Q: What surface of the target does the binder cover?

A: The binder, an antibody Fv, covers a patch of the bacterial ribonuclease VapC made of helices and an adjoining loop. All the structures and binding outcomes here come from modelling, not measurement.

Q: The target sequence is: MGRPVMKPGYLLDSVILIDHLRGVGPASEWLDKLKEGEAVISVITRAEVLSGGTADEALHARRLCDKFECLPLTGEDATVAAEMRRERHGKLPDALQAAAAKRRGLKLVTRDARGFDEKKEPFVVVPYRLA

The starting design is: VH: DVQLQESGPSLVKPSQTLSLTCSVTGDSIKKRHWSWIRKFPGNRLEYMGYVDKDGVSLYNPSLKSRISITRDTSKNQYYLDLNSVTTEDTATYYCANGGFEYWGQGTLVTVSA VL: DIVLTQSPATLSVTPGNSVSLSCRASQSIDENLHWYQQKSHESPRLLIKAASTLESGIPSRFSGSGSGTDFTLSINSVETEDFGMYFCQQFKSLIHTFGGGTKLEIK

Co-folded model of the target and the binder:
């Protein structure tokens, strides 16, 4: 029986998951609205979220990350990221996240859009601000 | 507007379990992190841990396996259980939301024979 | 563990004067620091979020600055209602820690 599988619409930047783990209400509220399978993370997000804190904190963060499909990064992602970085002088992890999202037709969800070009990266979404 | 209120015993004997309830109004506890903090005599504050929006808890390692933070979303309450208390657990206990904008009034718990 | 050291432990001030309170972290916490006020018999009150953002409803005479390891809470023209304890809190780690506090008292 082939049921429709929810196609992901979002790639989550690490700051969204980190904000949630730190108790930032708007992050938790936004994540609560997601349907199963609607959002994914990349290996960049997973690495950044798991790299903080103690072993116990990493285990806790792992449970959160494990709720999302974790996309590998490919050579083609790297090629697109290199071009984006050349044009904007951005950080490599940000460029990899943007490339991964763009190539898959996903919206990149982040709280901090400063490292992204609104004209060239209209798929970047900021779901909340810290007041 | 969000309000938090701690409730529970004011006196607990050594070796017993300290059990407190935080009642929340004005917000749903299933949508956010909820924390317990205590203040010892001498004004030292200690973050004890939290329960997240999915009911998963993270605890201060200093409390080891003695602590449990749980919730009941149908009552909009969350709880602190601290096992095997000693006089060193005498403190004012606070509940607070994960962003720390809202705190309960605090409840003094004295651990004494 | 990230240790926060607050100084001075006690600060005596005449109302109308300005003061600065220090919080130093044992390692960089970026801007992941909150400031709180706690008056006698009250719960802590969030004053400053993320090192420098004034919480809604807090008087503008309060301000915060700093990043990394050195942070300052400033109170311009202290009022009698400002006396009490002031705490900093780091939230860089998921298990937060607090500073030892500064007592602001009338001179």
């Amino acid at each position: 029986m082939g049921r429709p599988v929810m196609k992901p619409g979002y790639l989550l930047d690490s700051v969204i998951l980190i904000d949630h783990l730190r108790g930032v209400g708007p992050a938790s509220e936004w994540l609560d609205k997601l349907k199963e399978g609607e959002a994914v993370i990349s290996v960049i997000t997973r690495a950044e979220v798991l790299s903080g804190g103690t072993a116990d904190e990493a285990l806790h963060a792992r449970r959160l990350c494990d709720k999302f499909e974790c996309l590998p990064l490919t050579g083609e992602d790297a090629t697109v990221a290199a071009e984006m970085r050349r044009e904007r002088h951005g950080k490599l992890p940000d460029a990899l996240q943007a490339a991964a999202a763009k190539r898959r037709g996903l919206k990149l969800v982040t709280r901090d859009a400063r490292g992204f070009d609104e004209k060239k990266e209209p798929f970047v979404v900021v779901p909340y601000r810290l007041a | 507007d969000v309000q938090l209120q701690e409730s529970g015993p004011s006196l607990v004997k050594p070796s017993q379990t300290l059990s407190l309830t935080c009642s929340v109004t004005g917000d749903s506890i299933k949508k956010r992190h909820w924390s317990w903090i205590r203040k010892f005599p001498g004004n030292r504050l200690e973050y004890m841990g939290y329960v997240d929006k999915d009911g998963v808890s993270l605890y201060n390692p200093s409390l080891k396996s003695r602590i449990s933070i749980t919730r009941d979303t149908s009552k909009n309450q969350y709880y602190l259980d601290l096992n095997s208390v000693t006089t060193e657990d005498t403190a004012t206990y606070y509940c607070a939301n994960g962003g720390f904008e809202y705190w309960g009034q605090g409840t003094l718990v004295t651990v004494s024979a | 563990d990230i240790v926060l050291t607050q100084s001075p432990a006690t600060l005596s001030v005449t109302p109308g004067n300005s003061v600065s309170l220090s919080c130093r972290a044992s390692q960089s916490i970026d801007e992941n620091l909150h400031w709180y006020q706690q008056k006698s018999h009250e719960s802590p009150r969030l004053l400053i979020k993320a090192a420098s953002t004034l919480e809604s409803g807090i008087p503008s005479r309060f301000s915060g600055s700093g990043s990394g390891t050195d942070f300052t809470l400033s109170i311009n023209s202290v009022e009698t209602e400002d006396f009490g304890m002031y705490f900093c809190q780091q939230f860089k780690s998921l298990i937060h820690t607090f500073g030892g506090g500064t007592k602001l008292e009338i001179k």

Numbering is sequential along each chain; H: and L: mark the antibody's heavy and light chains, and unprefixed residues are the target's.

H:Tyr50 hydrogen-bonds to His60 and the Leu21 backbone, H:Leu58 rests against Glu57 and His60, and L:Phe91 holds Arg22. Would H:Tyr50→Trp/H:Leu58→Val/L:Phe91→Met give a stronger or weaker binder?

A: Much weaker, by prediction, with no reliable pose. Losing the tyrosine hydroxyl may matter, but the replacements cannot be separated.

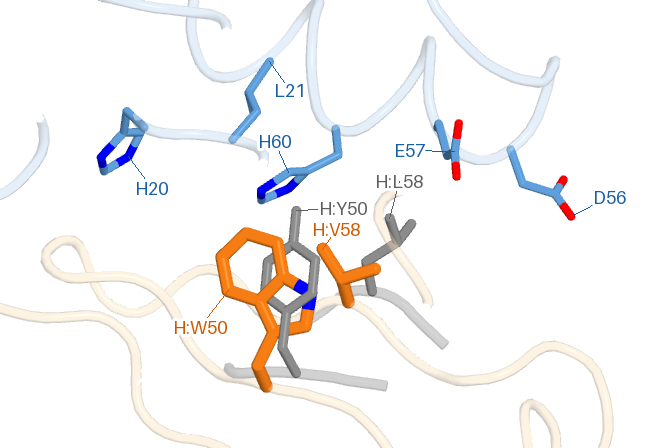
H:Tyr50→Trp/H:Leu58→Val near Leu21, Glu57 and His60, with old side chains gray, new ones orange and target residues blue. Here and below, any dashes link polar atoms that lie close in one sampled model; the description keeps to bonds found in a majority of the models.

Q: H:Arg32 touches Gly25 and forms a salt bridge with Glu29, H:Leu58 meets Glu57 and His60, and H:Gly98 grazes Arg22 and Gly23. Would H:Arg32→Ser/H:Leu58→Val/H:Gly98→Ser make the binder better?

A: Probably not; it looks far worse, and the model finds no convincing placement. Serine cannot keep the salt bridge and valine has less reach, so either could contribute.

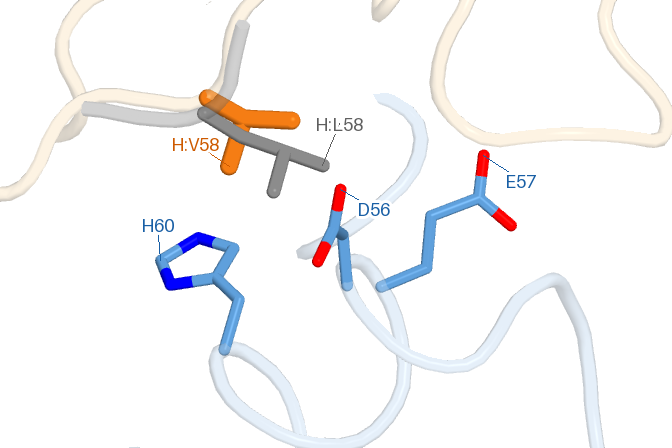
H:Leu58→Val beside Asp56, Glu57 and His60.

Q: H:Arg32 pairs with Glu29, H:Ser57 brushes His60, and the L:Ile95 backbone bonds to Glu57. Does H:Arg32→Pro/H:Ser57→Thr/L:Ile95→Leu hurt or help binding?

A: It is predicted to hurt badly, leaving the pose uncertain. Proline removes a charge and constrains the loop, though it may not be the only cause.

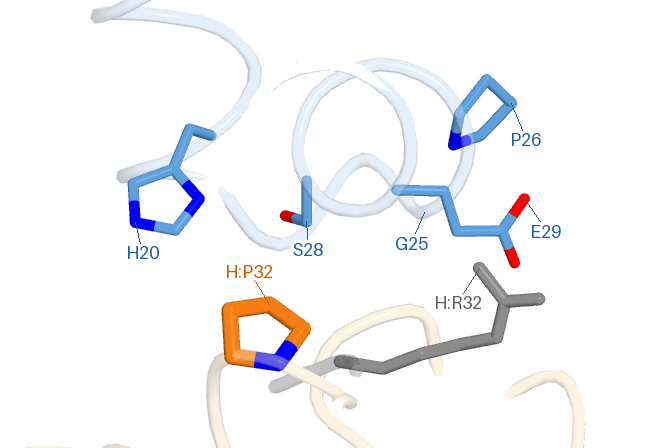
H:Arg32→Pro near Gly25, Ser28 and Glu29.

Q: H:Asp52 skims His60, while H:Lys53 lies against His20 and Ser28. What would H:Asp52→Asn/H:Lys53→Leu do to complex formation?

A: It is predicted to be strongly disfavoured, with no dependable pose. Two charges vanish from one loop, perhaps unsettling it.

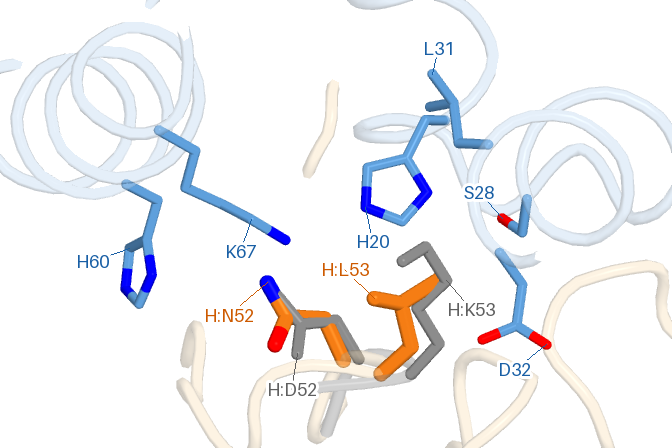
H:Asp52→Asn/H:Lys53→Leu near His20, Ser28, His60 and Lys67.

Q: H:His33 touches His20 and Gly23 and hydrogen-bonds to the His20 backbone. Where does H:His33→Gln stand relative to the working design?

A: Far behind in predicted binding, and without a trustworthy placement. In this setting the ring's contacts may be needed to seat the antibody.

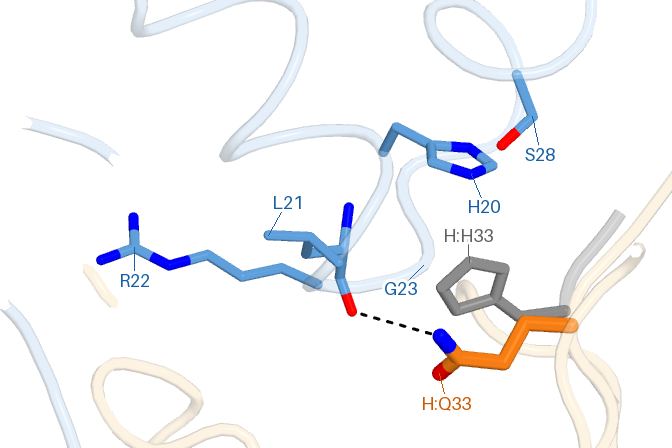
H:His33→Gln beside His20, Leu21 and Gly23.

Q: H:Ile29 has no steady contact with the target. Should H:Ile29→Val go into affinity maturation?

A: No; it seems to undermine predicted binding, and the pose is unresolved. The contacts do not explain this. The starting design remains the working design.

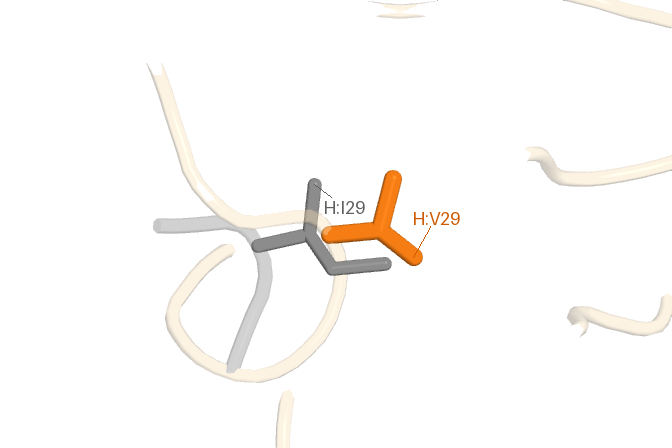
H:Ile29→Val, with no target residue close enough to draw.

Q: H:Val56 rests on His60, L:Ile29 makes no lasting contact, and L:His96 grazes Arg22. Is H:Val56→Leu/L:Ile29→Val/L:His96→Lys a stronger or weaker binder?

A: Stronger, as modelled, and it becomes the working design. H:Leu56 reaches Arg63 as well as His60, L:Lys96 hydrogen-bonds to the Arg22 backbone, and L:Val29 stays off the target. L:Lys49 and L:Ala50 also gain contact with Ala131 and Leu130, respectively. Longer side chains plausibly bridge gaps, but no single replacement can take the credit.

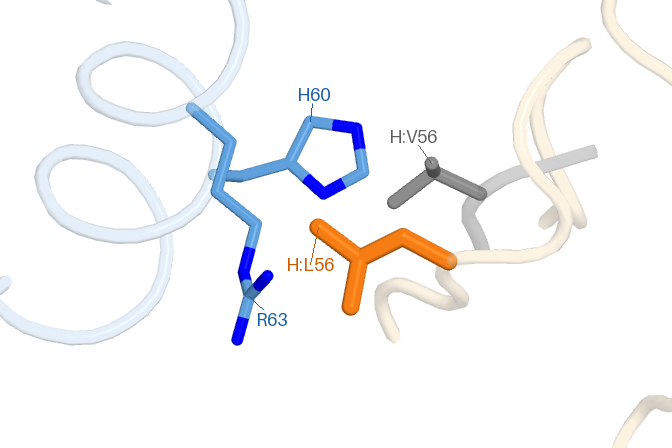
H:Val56→Leu beside His60 and Arg63.

Q: H:His33 now touches His20, Leu21 and Gly23, still bonding to the His20 backbone. Would H:His33→Gln make this design better?

A: Probably, yes, by prediction, and it is carried forward. Glutamine bonds to the Leu21 backbone instead, and L:Phe91 gains contact with Leu130. The same replacement fares very poorly in the starting design, so the added contacts elsewhere may now hold the antibody steady enough for a flexible amide to replace the ring.

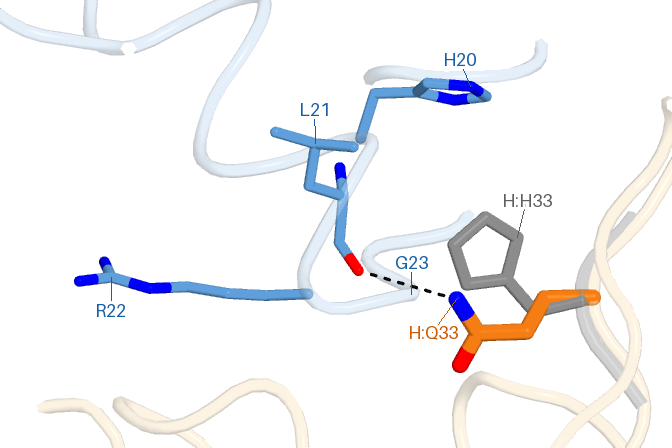
H:His33→Gln near His20, Leu21, Arg22 and Gly23.

Q: H:Asp52 brushes His60, H:Asp54 forms a salt bridge with Lys67, and L:Glu31 skims Leu130. Does H:Asp52→Lys/H:Asp54→Glu/L:Glu31→Val hurt or help?

A: It hurts predicted binding greatly, and no credible pose emerges. A new positive charge near Arg63 and Lys67 could be unwelcome, and glutamate may misplace the salt bridge.

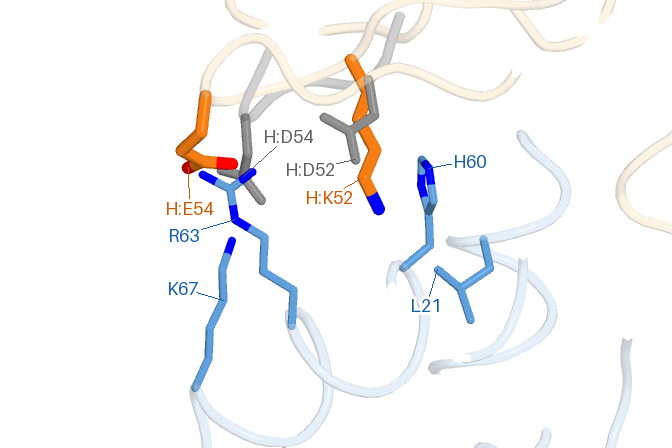
H:Asp52→Lys/H:Asp54→Glu laid onto the earlier design's pose, near His60, Arg63 and Lys67.

Q: H:Leu56 touches His60, H:Leu58 spans Asp56, Glu57 and His60, and the L:Lys92 backbone bonds to Arg22. How would H:Leu56→Ser/H:Leu58→Gly/L:Lys92→Asp affect complex formation?

A: It is expected to be heavily disfavoured, with the placement in doubt. Removing both leucines probably strips the nonpolar cover from His60, although the charge reversal may also count.

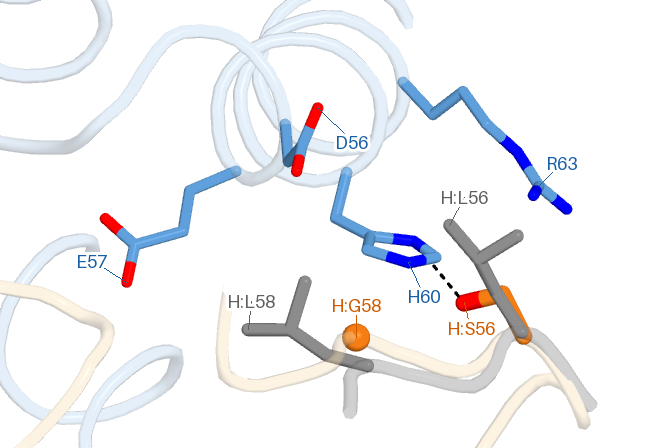
H:Leu56→Ser/H:Leu58→Gly near Asp56, Glu57, His60 and Arg63.

Q: L:Asn32 only grazes Arg22 and Leu130, and L:Thr53 sits against Ala131. Where does L:Asn32→Leu/L:Thr53→Ser stand against the working design?

A: Ahead in predicted binding, so both replacements are kept. L:Leu32 settles against Arg22 and L:Ser53 retains Ala131, while L:Lys49 loses Ala131 and L:Phe91 loses Leu130. Leucine may suit the hydrocarbon stretch of the arginine side chain, though its effect is not isolated.

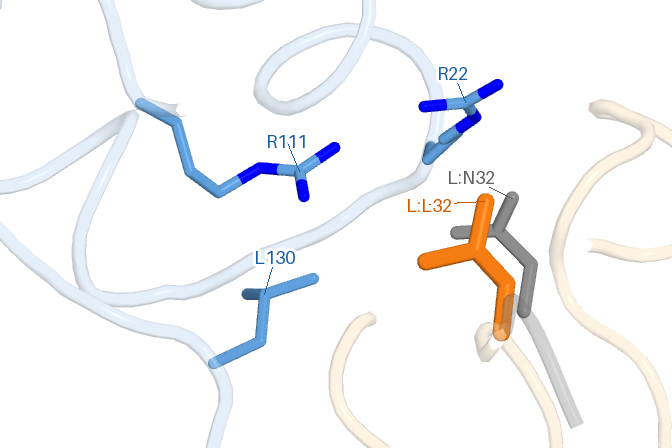
L:Asn32→Leu near Arg22, Arg111 and Leu130.

Q: H:Leu58 lies across Asp56, Glu57 and His60. Should H:Leu58→Ile go into affinity maturation?

A: No; the prediction is for weaker binding. Isoleucine keeps Glu57 and His60 but misses Asp56. H:Asp54 also loses Arg63, although H:Tyr50 regains its bond to the Leu21 backbone. Branching close to the backbone seems to fit this helix less well, consistent with the poor valine-containing variants.

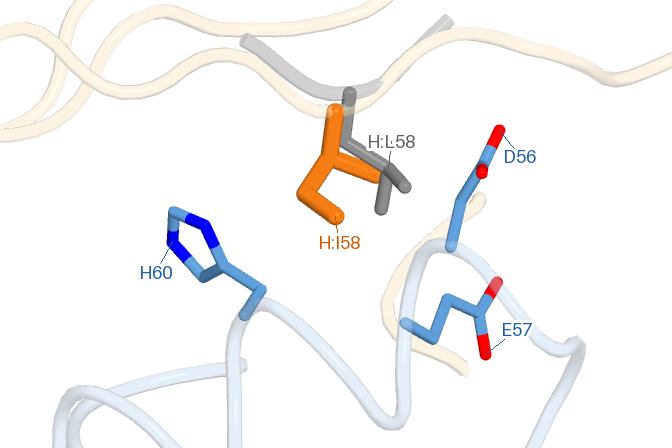
H:Leu58→Ile beside Asp56, Glu57 and His60.

Q: H:Ile29 remains off the target, and H:Lys53 touches His20 while sitting near the like charge of Lys67. Would H:Ile29→Val/H:Lys53→Ser be stronger or weaker?

A: Neither; predicted binding is comparable, and the working design stays. H:Val29 has no steady contact, and H:Ser53 only brushes His20. Lost contact may offset relieved repulsion, and the valine's earlier cost is not evident here.

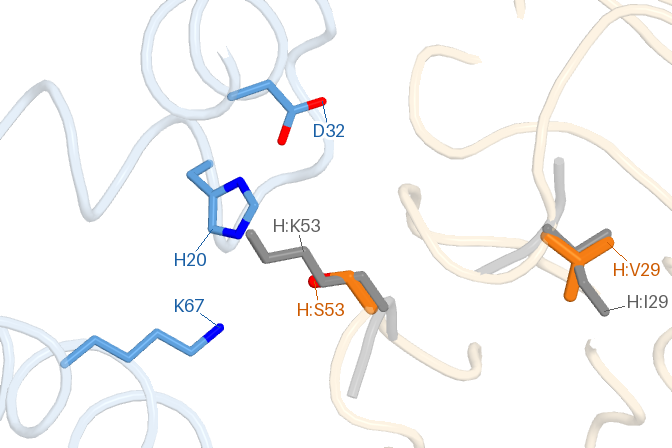
H:Ile29→Val/H:Lys53→Ser, with His20, Asp32 and Lys67 drawn.

Q: L:Ile95 now just skims Glu57. Would L:Ile95→Leu make the binder better?

A: Probably not; it looks worse in the model. Leucine touches Glu57 just as lightly, while H:Asp54 loses its contact with Arg63. The local contacts offer no explanation, so the effect may be indirect.

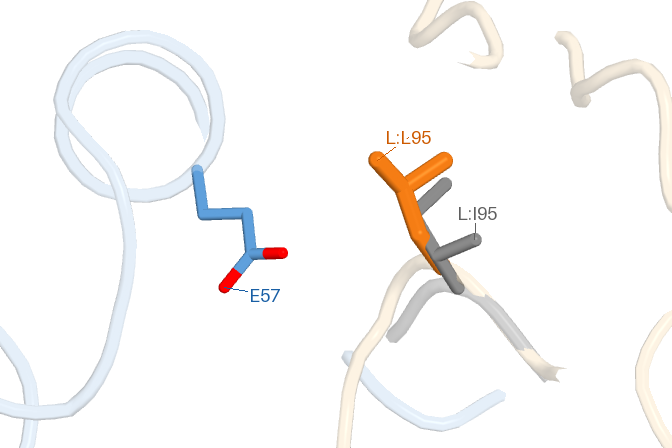
L:Ile95→Leu beside Glu57.

Q: H:Lys53 still meets His20, close to Lys67. Does H:Lys53→Ser alone hurt or help?

A: Neither, as computed, and it is not adopted. Serine has no lasting target contact, while H:Arg32 picks up Ser28. The lysine appears dispensable, perhaps because its contact and its repulsion roughly cancel.

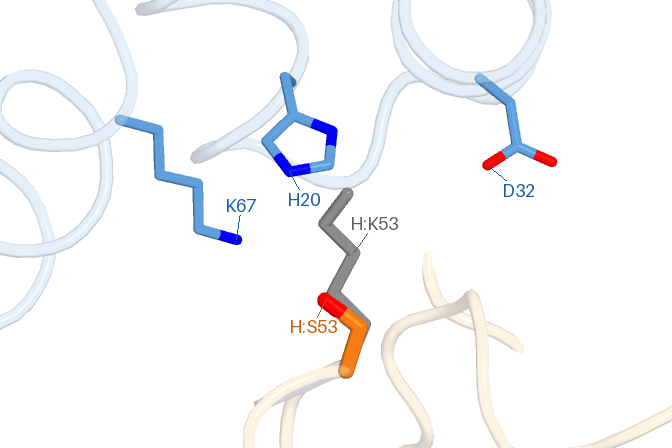
H:Lys53→Ser near His20, Asp32 and Lys67.

Q: Which design is best overall?

A: The one carrying H:His33→Gln/H:Val56→Leu/L:Ile29→Val/L:Asn32→Leu/L:Thr53→Ser/L:His96→Lys. It is predicted to bind far better than the start, with a confidently modelled interface.

Its sequence is: VH: DVQLQESGPSLVKPSQTLSLTCSVTGDSIKKRQWSWIRKFPGNRLEYMGYVDKDGLSLYNPSLKSRISITRDTSKNQYYLDLNSVTTEDTATYYCANGGFEYWGQGTLVTVSA VL: DIVLTQSPATLSVTPGNSVSLSCRASQSVDELLHWYQQKSHESPRLLIKAASSLESGIPSRFSGSGSGTDFTLSINSVETEDFGMYFCQQFKSLIKTFGGGTKLEIK

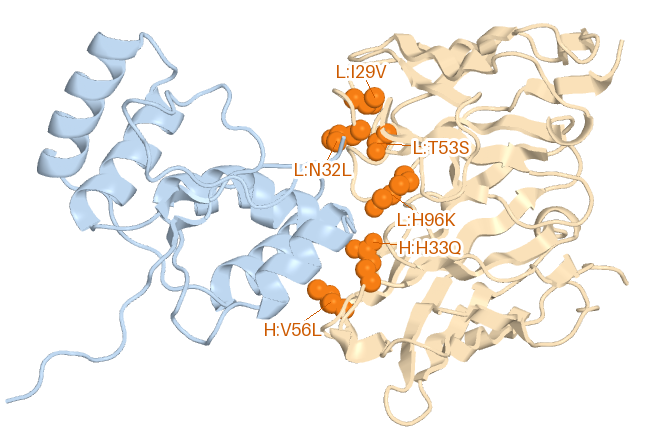
The whole final complex, with the target pale blue, the binder pale orange and side chains that differ from the start as orange spheres.

Q: What does this target want from a binder?

A: The predictions favour covering the helix around His60 with H:Tyr50, which hydrogen-bonds to that histidine, and leucines at H:56 and H:58. Complementary charges flank them: H:Asp54 pairs with Lys67, and framework H:Lys64 with Asp56.

Along Leu21 to Gly23, they favour hydrogen bonds to the target's backbone, supplied by H:Gln33, L:Lys96 and the backbone of H:Gly99, with the glutamine helping only in the improved setting. Nonpolar L:Leu94, L:Leu32 and L:Phe91 cover Leu21, Arg22 and Val24, respectively, while small L:Ala50 and L:Ser53 meet Leu130 and Ala131.

H:53 tolerates serine, but isoleucine at H:58 and leucine at L:95 are best avoided. The predictions also caution against shrinking the two heavy-chain leucines, or replacing H:Arg32 or H:Asp52, though that evidence comes only from combined replacements.